# Substitutions in a minibinder against a Mesorhizobium CdiI protein

The target was the CdiI immunity protein domain-containing protein from Mesorhizobium.

Target sequence: MSNRPDNQRRMDAVKRLVMLENGSPSVFIERLSEFEWEYNGDPYVLSRSDVSNILIRYLDGKLRAEELEEWADAIELREDIRYEDESESWISDVIFTLASSALNGPITQDLVEGFLKSLDKGLN

Starting binder sequence: PTFKEVLEMLFEAKNGGELRANFKQALFMAQNATEEEKAEYKALAFEALKAGKSKQATEKILKQLQ

The two are predicted to dock like this:
């Protein structure tokens, strides 16, 4: 079992990755590498707002496509992150699509705008 | 490596780097699979899913095989 203070440090690091405040994804990814991959605590719940805020920053020109991809790649499959139940399928689709642009096609403004439009239509 | 071997390495990953590398390799193989290979790959992925192995990753790989 992980140490309780270590879980708190880990959750703080996860939140920093999710928010991308004052840094590139690679900085936060490297800090997370300090922790063992396995996680037994309560996960961070990635919300539709967390994801949509990042998408809006991309549209505003504050994130490059490479950074958006790196962010999504870093989040995908983590045991210490789970997706908010109400938006699970939307969040999963967004994260998967962005994380693997070599497989899923380039990240563009049209793609990201499409994600935000689909959030309004159906959350299943 | 074969698709089965990639899945085994994915399930046995010891860190995030190994996990993501093998996951992306499995996705690449699924995307480029022939129709014959897809049948084999689906069977392997369904077996892993029933065994509860890396559910999130396995479901995404199956989606790619659709």

All structures and binding outcomes described here were predicted by computation, and none was measured.

## Step 1: Leu19→Ala

Leu19, in the binder's second helix, lay against target Trp37 and Leu77. The alanine variant's predicted affinity stayed about level with the starting design, which remained the current lead. Alanine still reached Trp37 but not Leu77. Binder Gln56 and Ala57 also lost their packing against Leu77, and binder Gln31 its hydrogen bond to the target Leu103 backbone. These losses apparently cost little.

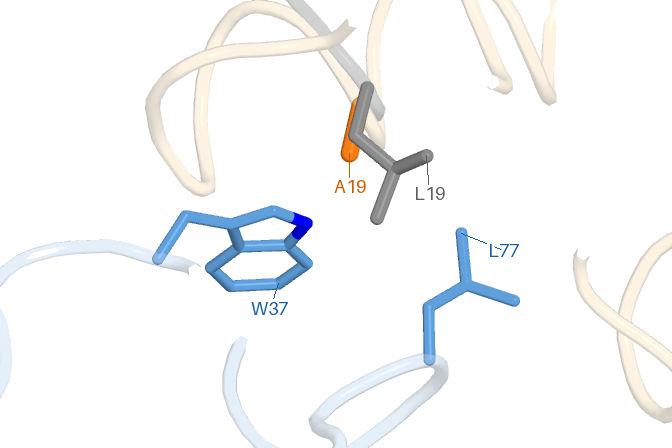
Leu19→Ala, with the old side chain in gray, the new one in orange, and target Trp37 and Leu77 in blue. The close-ups each come from a single predicted structure, whose polar contacts are dashed; the text counts only contacts that most of the models share.

## Step 2: Leu19→His

The same binder leucine, beside target Trp37 and Leu77, was replaced by histidine. Predicted engagement of the target waned, and leucine was kept. The variant could not be placed reliably on the target. A polar ring may suit this nonpolar patch less well than either leucine or alanine.

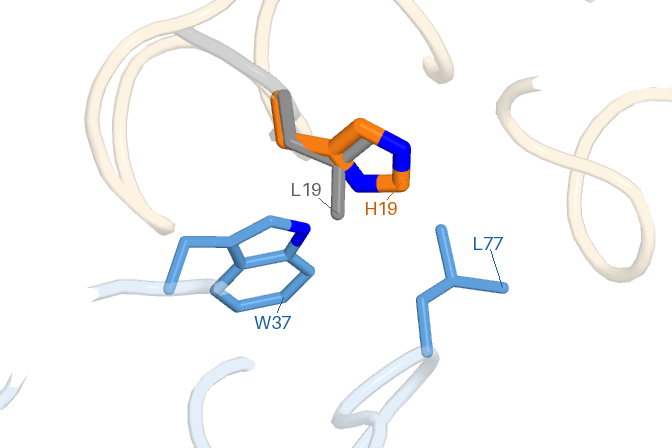
Leu19→His, shown with target Trp37 and Leu77.

## Step 3: Phe23→Ser

Binder Phe23, a turn further along helix 2, rested on target Glu76 and Leu77. The predicted effect of serine was much weaker binding, and it was not adopted. No dependable bound arrangement emerged. A small hydroxyl side chain presumably could not replace the broad nonpolar surface of the ring.

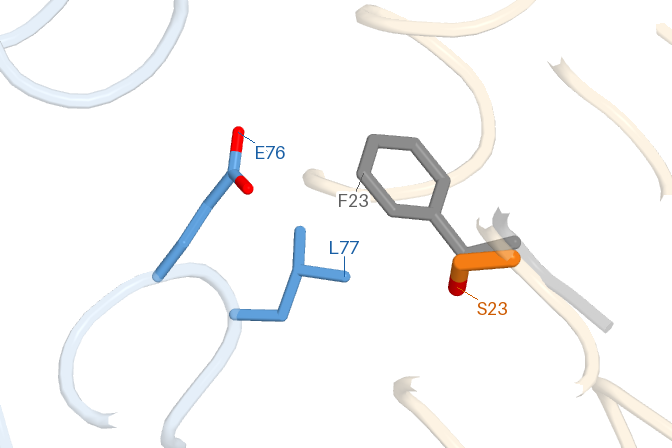
Phe23→Ser beside target Glu76 and Leu77.

## Step 4: Phe28→Val

Phe28 in binder helix 2 touched target Leu103. Changing it to valine did not appreciably alter computed affinity, so the current lead stood. Valine also met Leu103, suggesting that a smaller hydrophobic group sufficed for this contact.

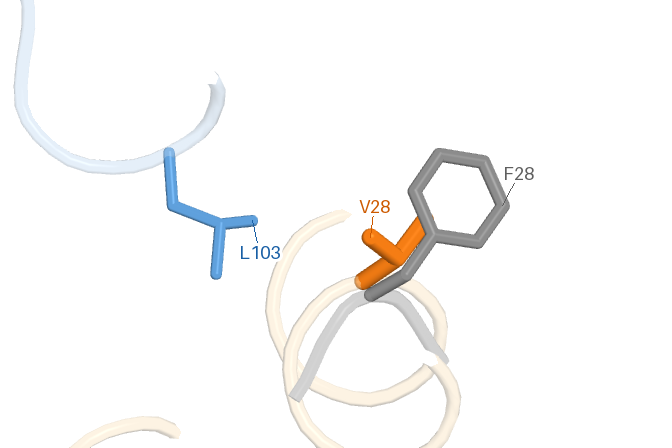
Phe28→Val next to target Leu103.

## Step 5: Lys60→Arg

Lys60, in binder helix 4, lay along target Glu76 and Phe96 and hydrogen-bonded to Ser92. The arginine variant's predicted affinity rose above that of the current lead, and the substitution was carried forward. Arg60 gave up the Glu76 contact, kept those with Ser92 and Phe96, and added a salt bridge to target Asp93. Its broad guanidinium group probably allowed it to engage the hydroxyl and the carboxylate together.

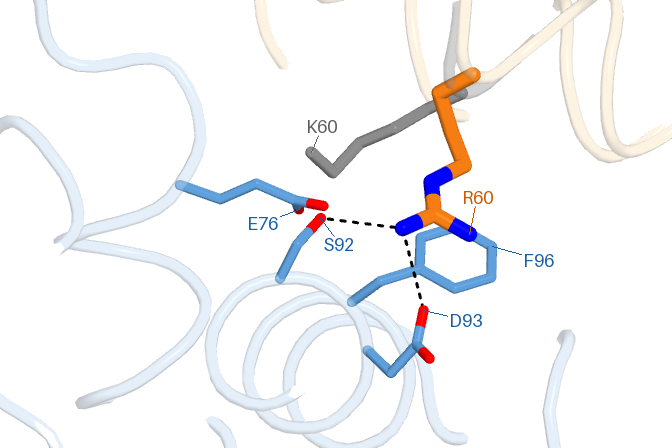
Lys60→Arg among target Glu76, Ser92, Asp93 and Phe96.

## Step 6: Gly16→Tyr

Gly16 in binder helix 2 only grazed target Trp37. With tyrosine there, modelled engagement persisted essentially unchanged, and glycine stayed. The new side chain contacted target Trp37, Ala74, Glu76 and Arg78 and hydrogen-bonded to the backbone of Asp73, Ala74 and Glu76. Binder Arg20 gained a salt bridge to Glu76, while binder Lys24 lost a hydrogen bond to the target Ala99 backbone. The contacts did not explain the absence of a gain.

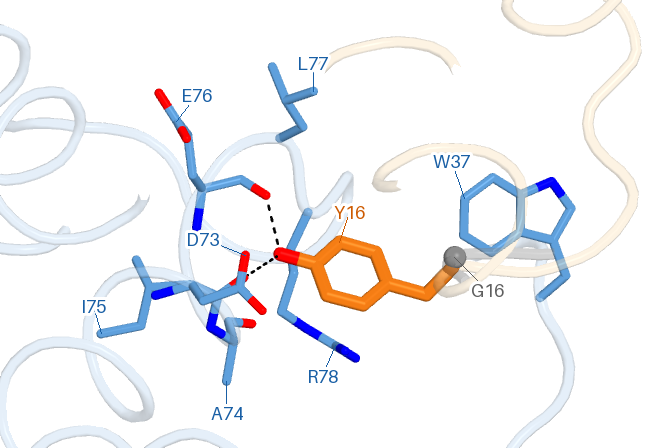
Gly16→Tyr with target Trp37 and the stretch from Asp73 to Arg78.

## Step 7: Arg20→Lys

Arg20 in binder helix 2 lay against target Asp73 and formed a salt bridge with it. The expected effect of lysine was stronger binding, and this variant became the current lead. Lys20 hydrogen-bonded to the Asp73 backbone instead. In the starting design, arginine had sat near target Arg78, so a more compact cation may have eased repulsion while keeping positive charge near Asp73.

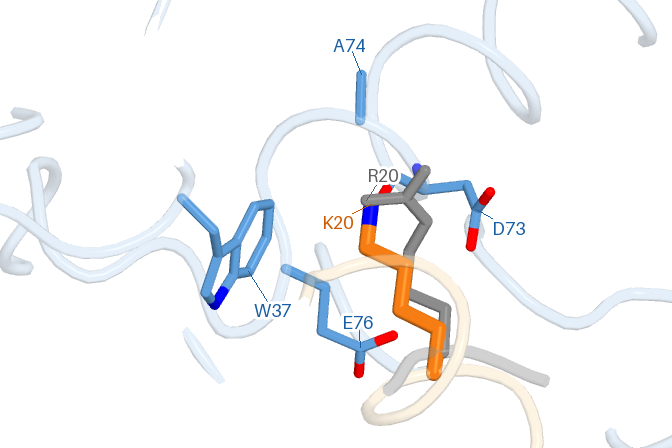
Arg20→Lys near target Trp37, Asp73, Ala74 and Glu76.

## Step 8: Lys20→Ala

The binder's new Lys20, bonded to the backbone of target Asp73, was cut back to alanine. The change sharply decreased predicted affinity and was discarded. The bound position was uncertain, but a methyl group could supply neither the hydrogen bond nor the charge, which plausibly accounted for the loss.

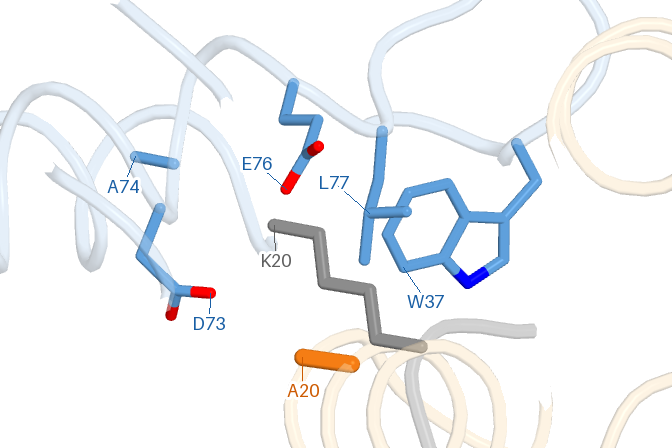
Lys20→Ala with target Trp37, Asp73, Ala74, Glu76 and Leu77.

## Step 9: Lys20→Leu

Leucine replaced binder Lys20 at its contact with the target Asp73 backbone. The variant's computed affinity sank far below that of the current lead, which kept lysine. No trustworthy model of the complex resulted. Nonpolar bulk appeared to be a poor substitute for an amine beside this acidic part of the target.

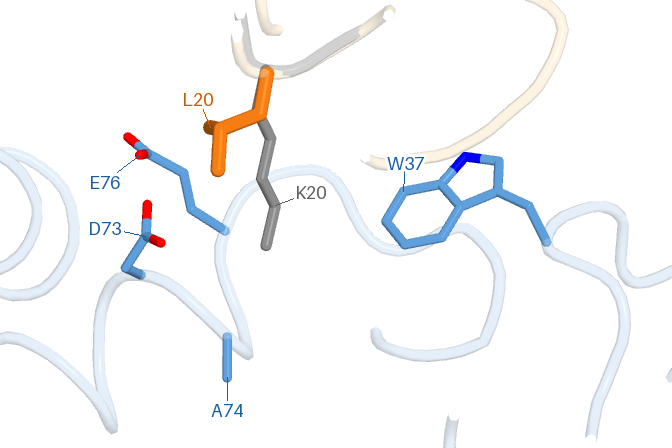
Lys20→Leu, with the variant superimposed on the earlier design's pose, beside target Trp37, Asp73, Ala74 and Glu76.

## Step 10: Lys24→His

Lys24 in binder helix 2 formed a salt bridge with target Asp73 and hydrogen bonds with Ser100 and the Ala99 backbone. Predicted engagement by the histidine variant waned steeply, and lysine was retained. His24 merely brushed target Asp73 and Glu76, and binder Phe28 parted from target Leu103. Although binder Lys20 gained salt bridges and binder Gln56 a hydrogen bond, these apparently could not offset the lost reach and charge at position 24.

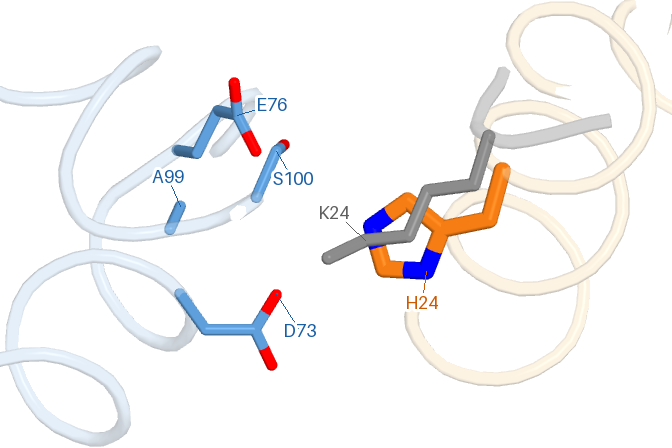
Lys24→His among target Asp73, Glu76, Ala99 and Ser100.

## Step 11: Phe23→Thr

Binder Phe23, seated on target Glu76 and Leu77, was exchanged for threonine. The computed effect was far weaker binding, so phenylalanine stayed. As with serine, the complex could not be modelled with confidence. Threonine's extra methyl group seemed insufficient to stand in for a large hydrophobic ring.

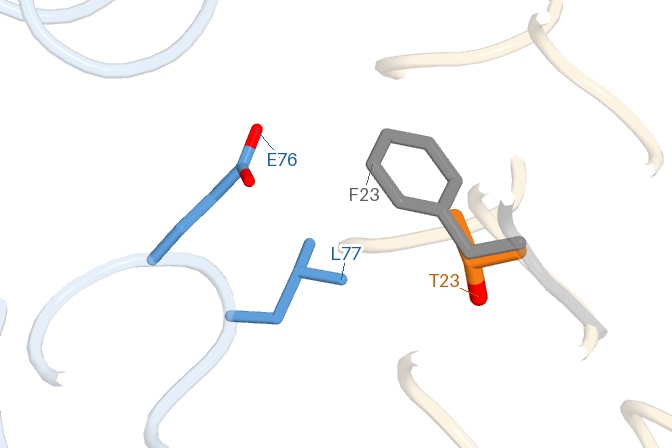
Phe23→Thr alongside target Glu76 and Leu77.

## Step 12: Lys20→Gln

Binder Lys20, a hydrogen-bond donor to the target Asp73 backbone, became glutamine. This greatly decreased modelled affinity, and the current lead was unchanged. Gln20 bonded to the backbone of target Glu76, while binder Lys24 lost its bond to target Ser100. The poor showing of a neutral donor suggested that charge mattered at position 20.

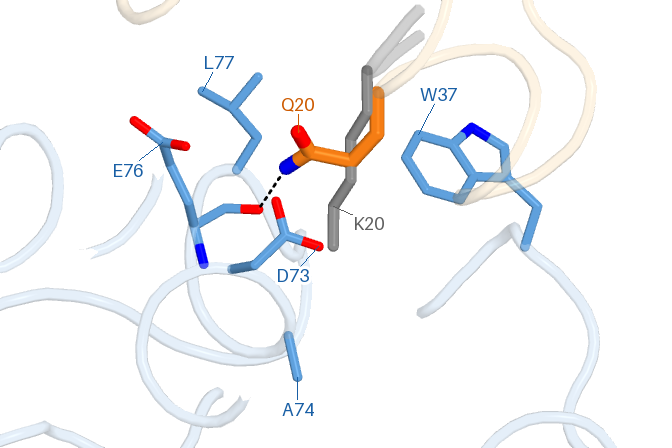
Lys20→Gln near target Trp37, Asp73, Ala74, Glu76 and Leu77.

## Step 13: Gly16→His

Histidine replaced binder Gly16, which made only marginal contact with target Trp37. The variant's predicted affinity climbed above that of the current lead, and histidine was carried forward. His16 nestled against target Trp37, Ala74 and Arg78 and hydrogen-bonded to the Glu76 backbone. Binder Lys20 traded its backbone bond for salt bridges to target Asp73 and Glu76, binder Phe23 reached target Phe96, and binder Lys24 lost its bonds to target Ala99 and Ser100. The smaller ring may have fitted more easily than tyrosine, though the contacts alone did not settle this.

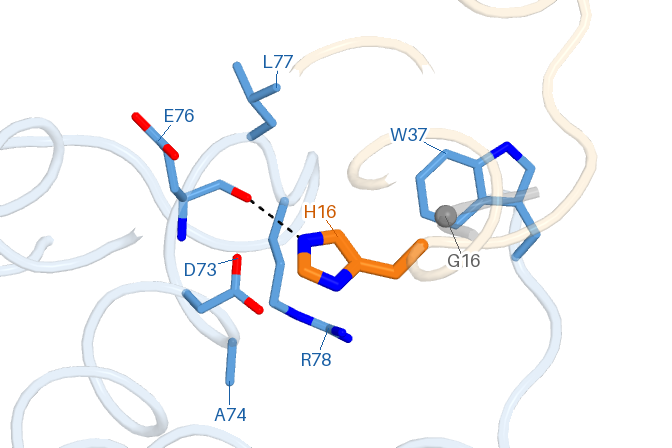
Gly16→His with target Trp37, Asp73, Ala74, Glu76, Leu77 and Arg78.

## Step 14: Lys20→Tyr

Binder Lys20, now salt-bridged to target Asp73 and Glu76, was changed to tyrosine. Modelled engagement fell away markedly, and the substitution was dropped. Tyr20 hydrogen-bonded to both acids and lay against them and target Leu77. Binder Lys24 and Gln31 gained contacts, but binder Phe23 left target Phe96 and binder Arg60 lost a bond to target Ser92. Neutral hydrogen bonds probably could not replace charge pairing.

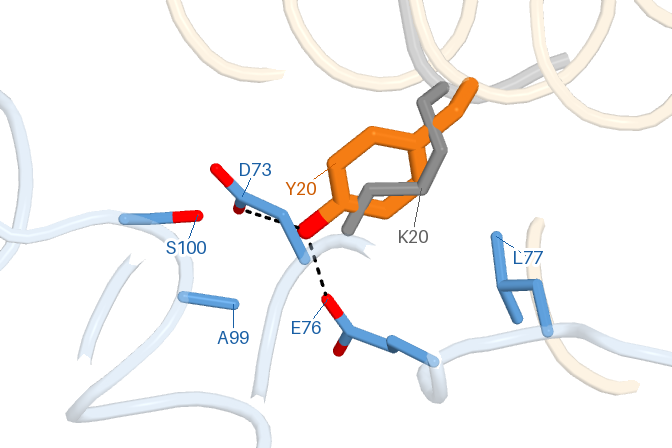
Lys20→Tyr among target Asp73, Glu76, Leu77, Ala99 and Ser100.

## Step 15: Lys20→Phe

Phenylalanine took the place of binder Lys20 and its salt bridges to target Asp73 and Glu76. Binding was predicted to become much weaker, and lysine again remained. The variant's placement was unresolved. A nonpolar ring would presumably leave those carboxylates without a partner at this position.

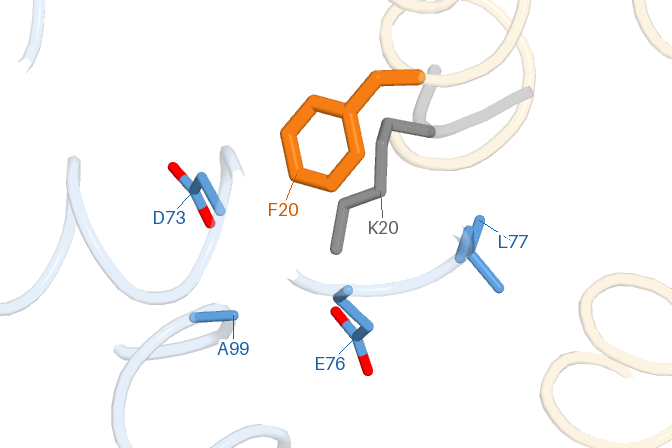
Lys20→Phe beside target Asp73, Glu76, Leu77 and Ala99.

## Step 16: Leu27→Ile

Leu27 in binder helix 2 pressed against target Phe96 and Leu103. The change to isoleucine increased predicted affinity and entered the current lead. Ile27 kept the same partners. Binder Lys20 regained its bond to the target Asp73 backbone and settled against Glu76, while binder Gln31 switched its hydrogen bond from the target Leu103 backbone to Asn104. The different branching may have subtly improved how the helix was seated.

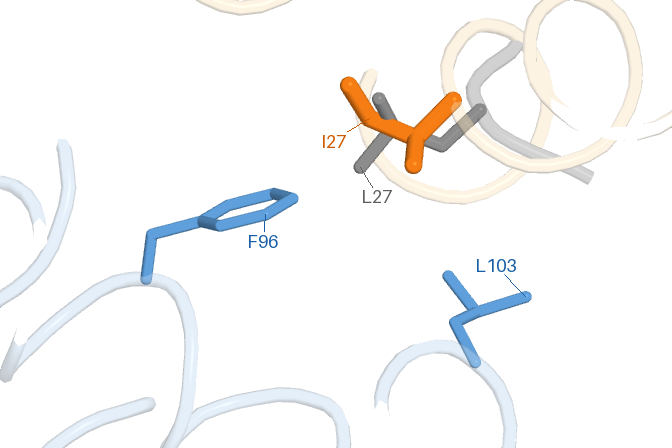
Leu27→Ile next to target Phe96 and Leu103.

## Step 17: Gln64→Ile

Gln64 in binder helix 4 leaned on target Phe96. The isoleucine variant's expected affinity stayed roughly level with the current lead, and glutamine was kept. Ile64 touched the same ring, so added hydrophobicity seemed to offer little here.

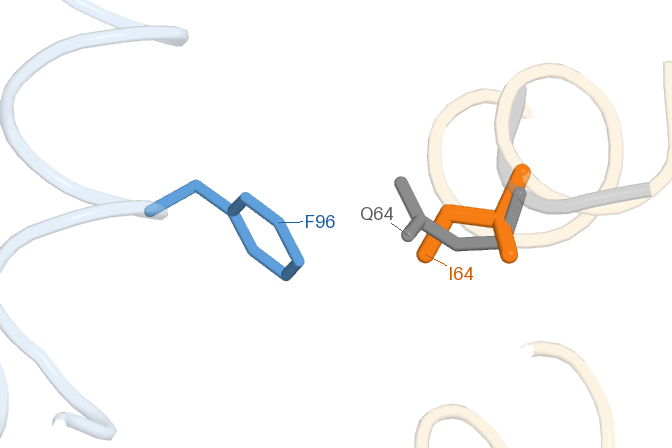
Gln64→Ile, shown with target Phe96.

## Step 18: Arg60→Phe

Binder Arg60 hydrogen-bonded to the side chain and backbone of target Ser92, paired with Asp93 and lay on Phe96. Computed engagement by the phenylalanine variant waned severely, so arginine stayed. Phe60 preserved only the Phe96 contact, and binder Gln31 lost its bond to target Asn104. The value of position 60 therefore probably depended heavily on its polar interactions.

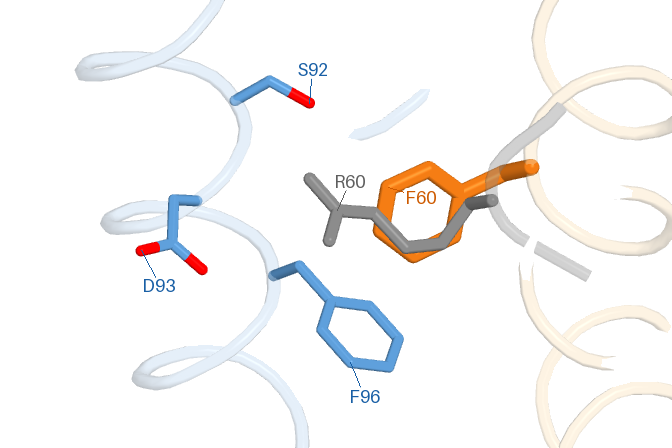
Arg60→Phe near target Ser92, Asp93 and Phe96.

## Step 19: Gln31→Tyr

Gln31 in binder helix 2 hydrogen-bonded to target Asn104. With tyrosine, predicted binding became neither clearly stronger nor weaker, and the substitution was not adopted. Tyr31 kept that bond and added packing against target Leu103. The position appeared to accommodate a ring without benefiting from it.

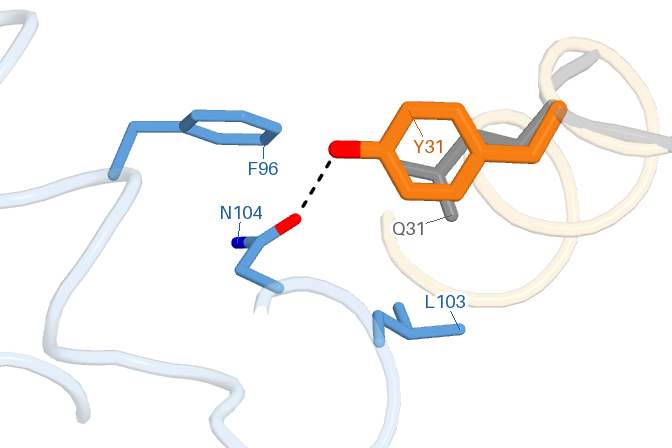
Gln31→Tyr with target Phe96, Leu103 and Asn104.

## Gly16→His, Arg20→Lys, Leu27→Ile and Lys60→Arg combined

The highest-ranked design carried these four substitutions. It was predicted to bind far better than the starting design, and its interface was modelled with confidence.

Final binder sequence: PTFKEVLEMLFEAKNHGELKANFKQAIFMAQNATEEEKAEYKALAFEALKAGKSKQATERILKQLQ

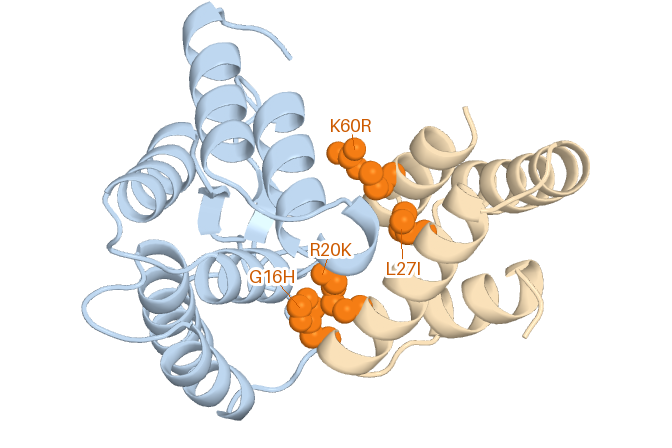
The whole final complex, with the target in pale blue, the binder in pale orange, and the side chains that differ from the start as orange spheres.

## What the predictions favored

The predictions favored an interface carried by binder helices 2 and 4, with positive charges facing the target's acids. Lysine was preferred at binder position 20, opposite target Asp73 and Glu76. Arginine ranked lower there, and every neutral replacement tried fared far worse, whether small, aliphatic, polar or aromatic. Binder position 24 favored lysine over histidine beside target Asp73. At binder position 60, arginine linked target Ser92, Asp93 and Phe96 and outranked both lysine and phenylalanine.

Around these charges, the models favored nonpolar cover for target Trp37, Leu77, Phe96 and Leu103. On the binder, this meant phenylalanine at 23, isoleucine rather than leucine at 27, and leucine or alanine at 19. Histidine at 16 improved on glycine, whereas tyrosine did not despite its extensive contacts. Binder positions 28, 31 and 64 each tolerated the one alternative tried, without gain.

The changes to avoid in the binder, according to these predictions, were removal of positive charge at 20, 24 or 60, a small polar side chain at 23, and histidine at 19.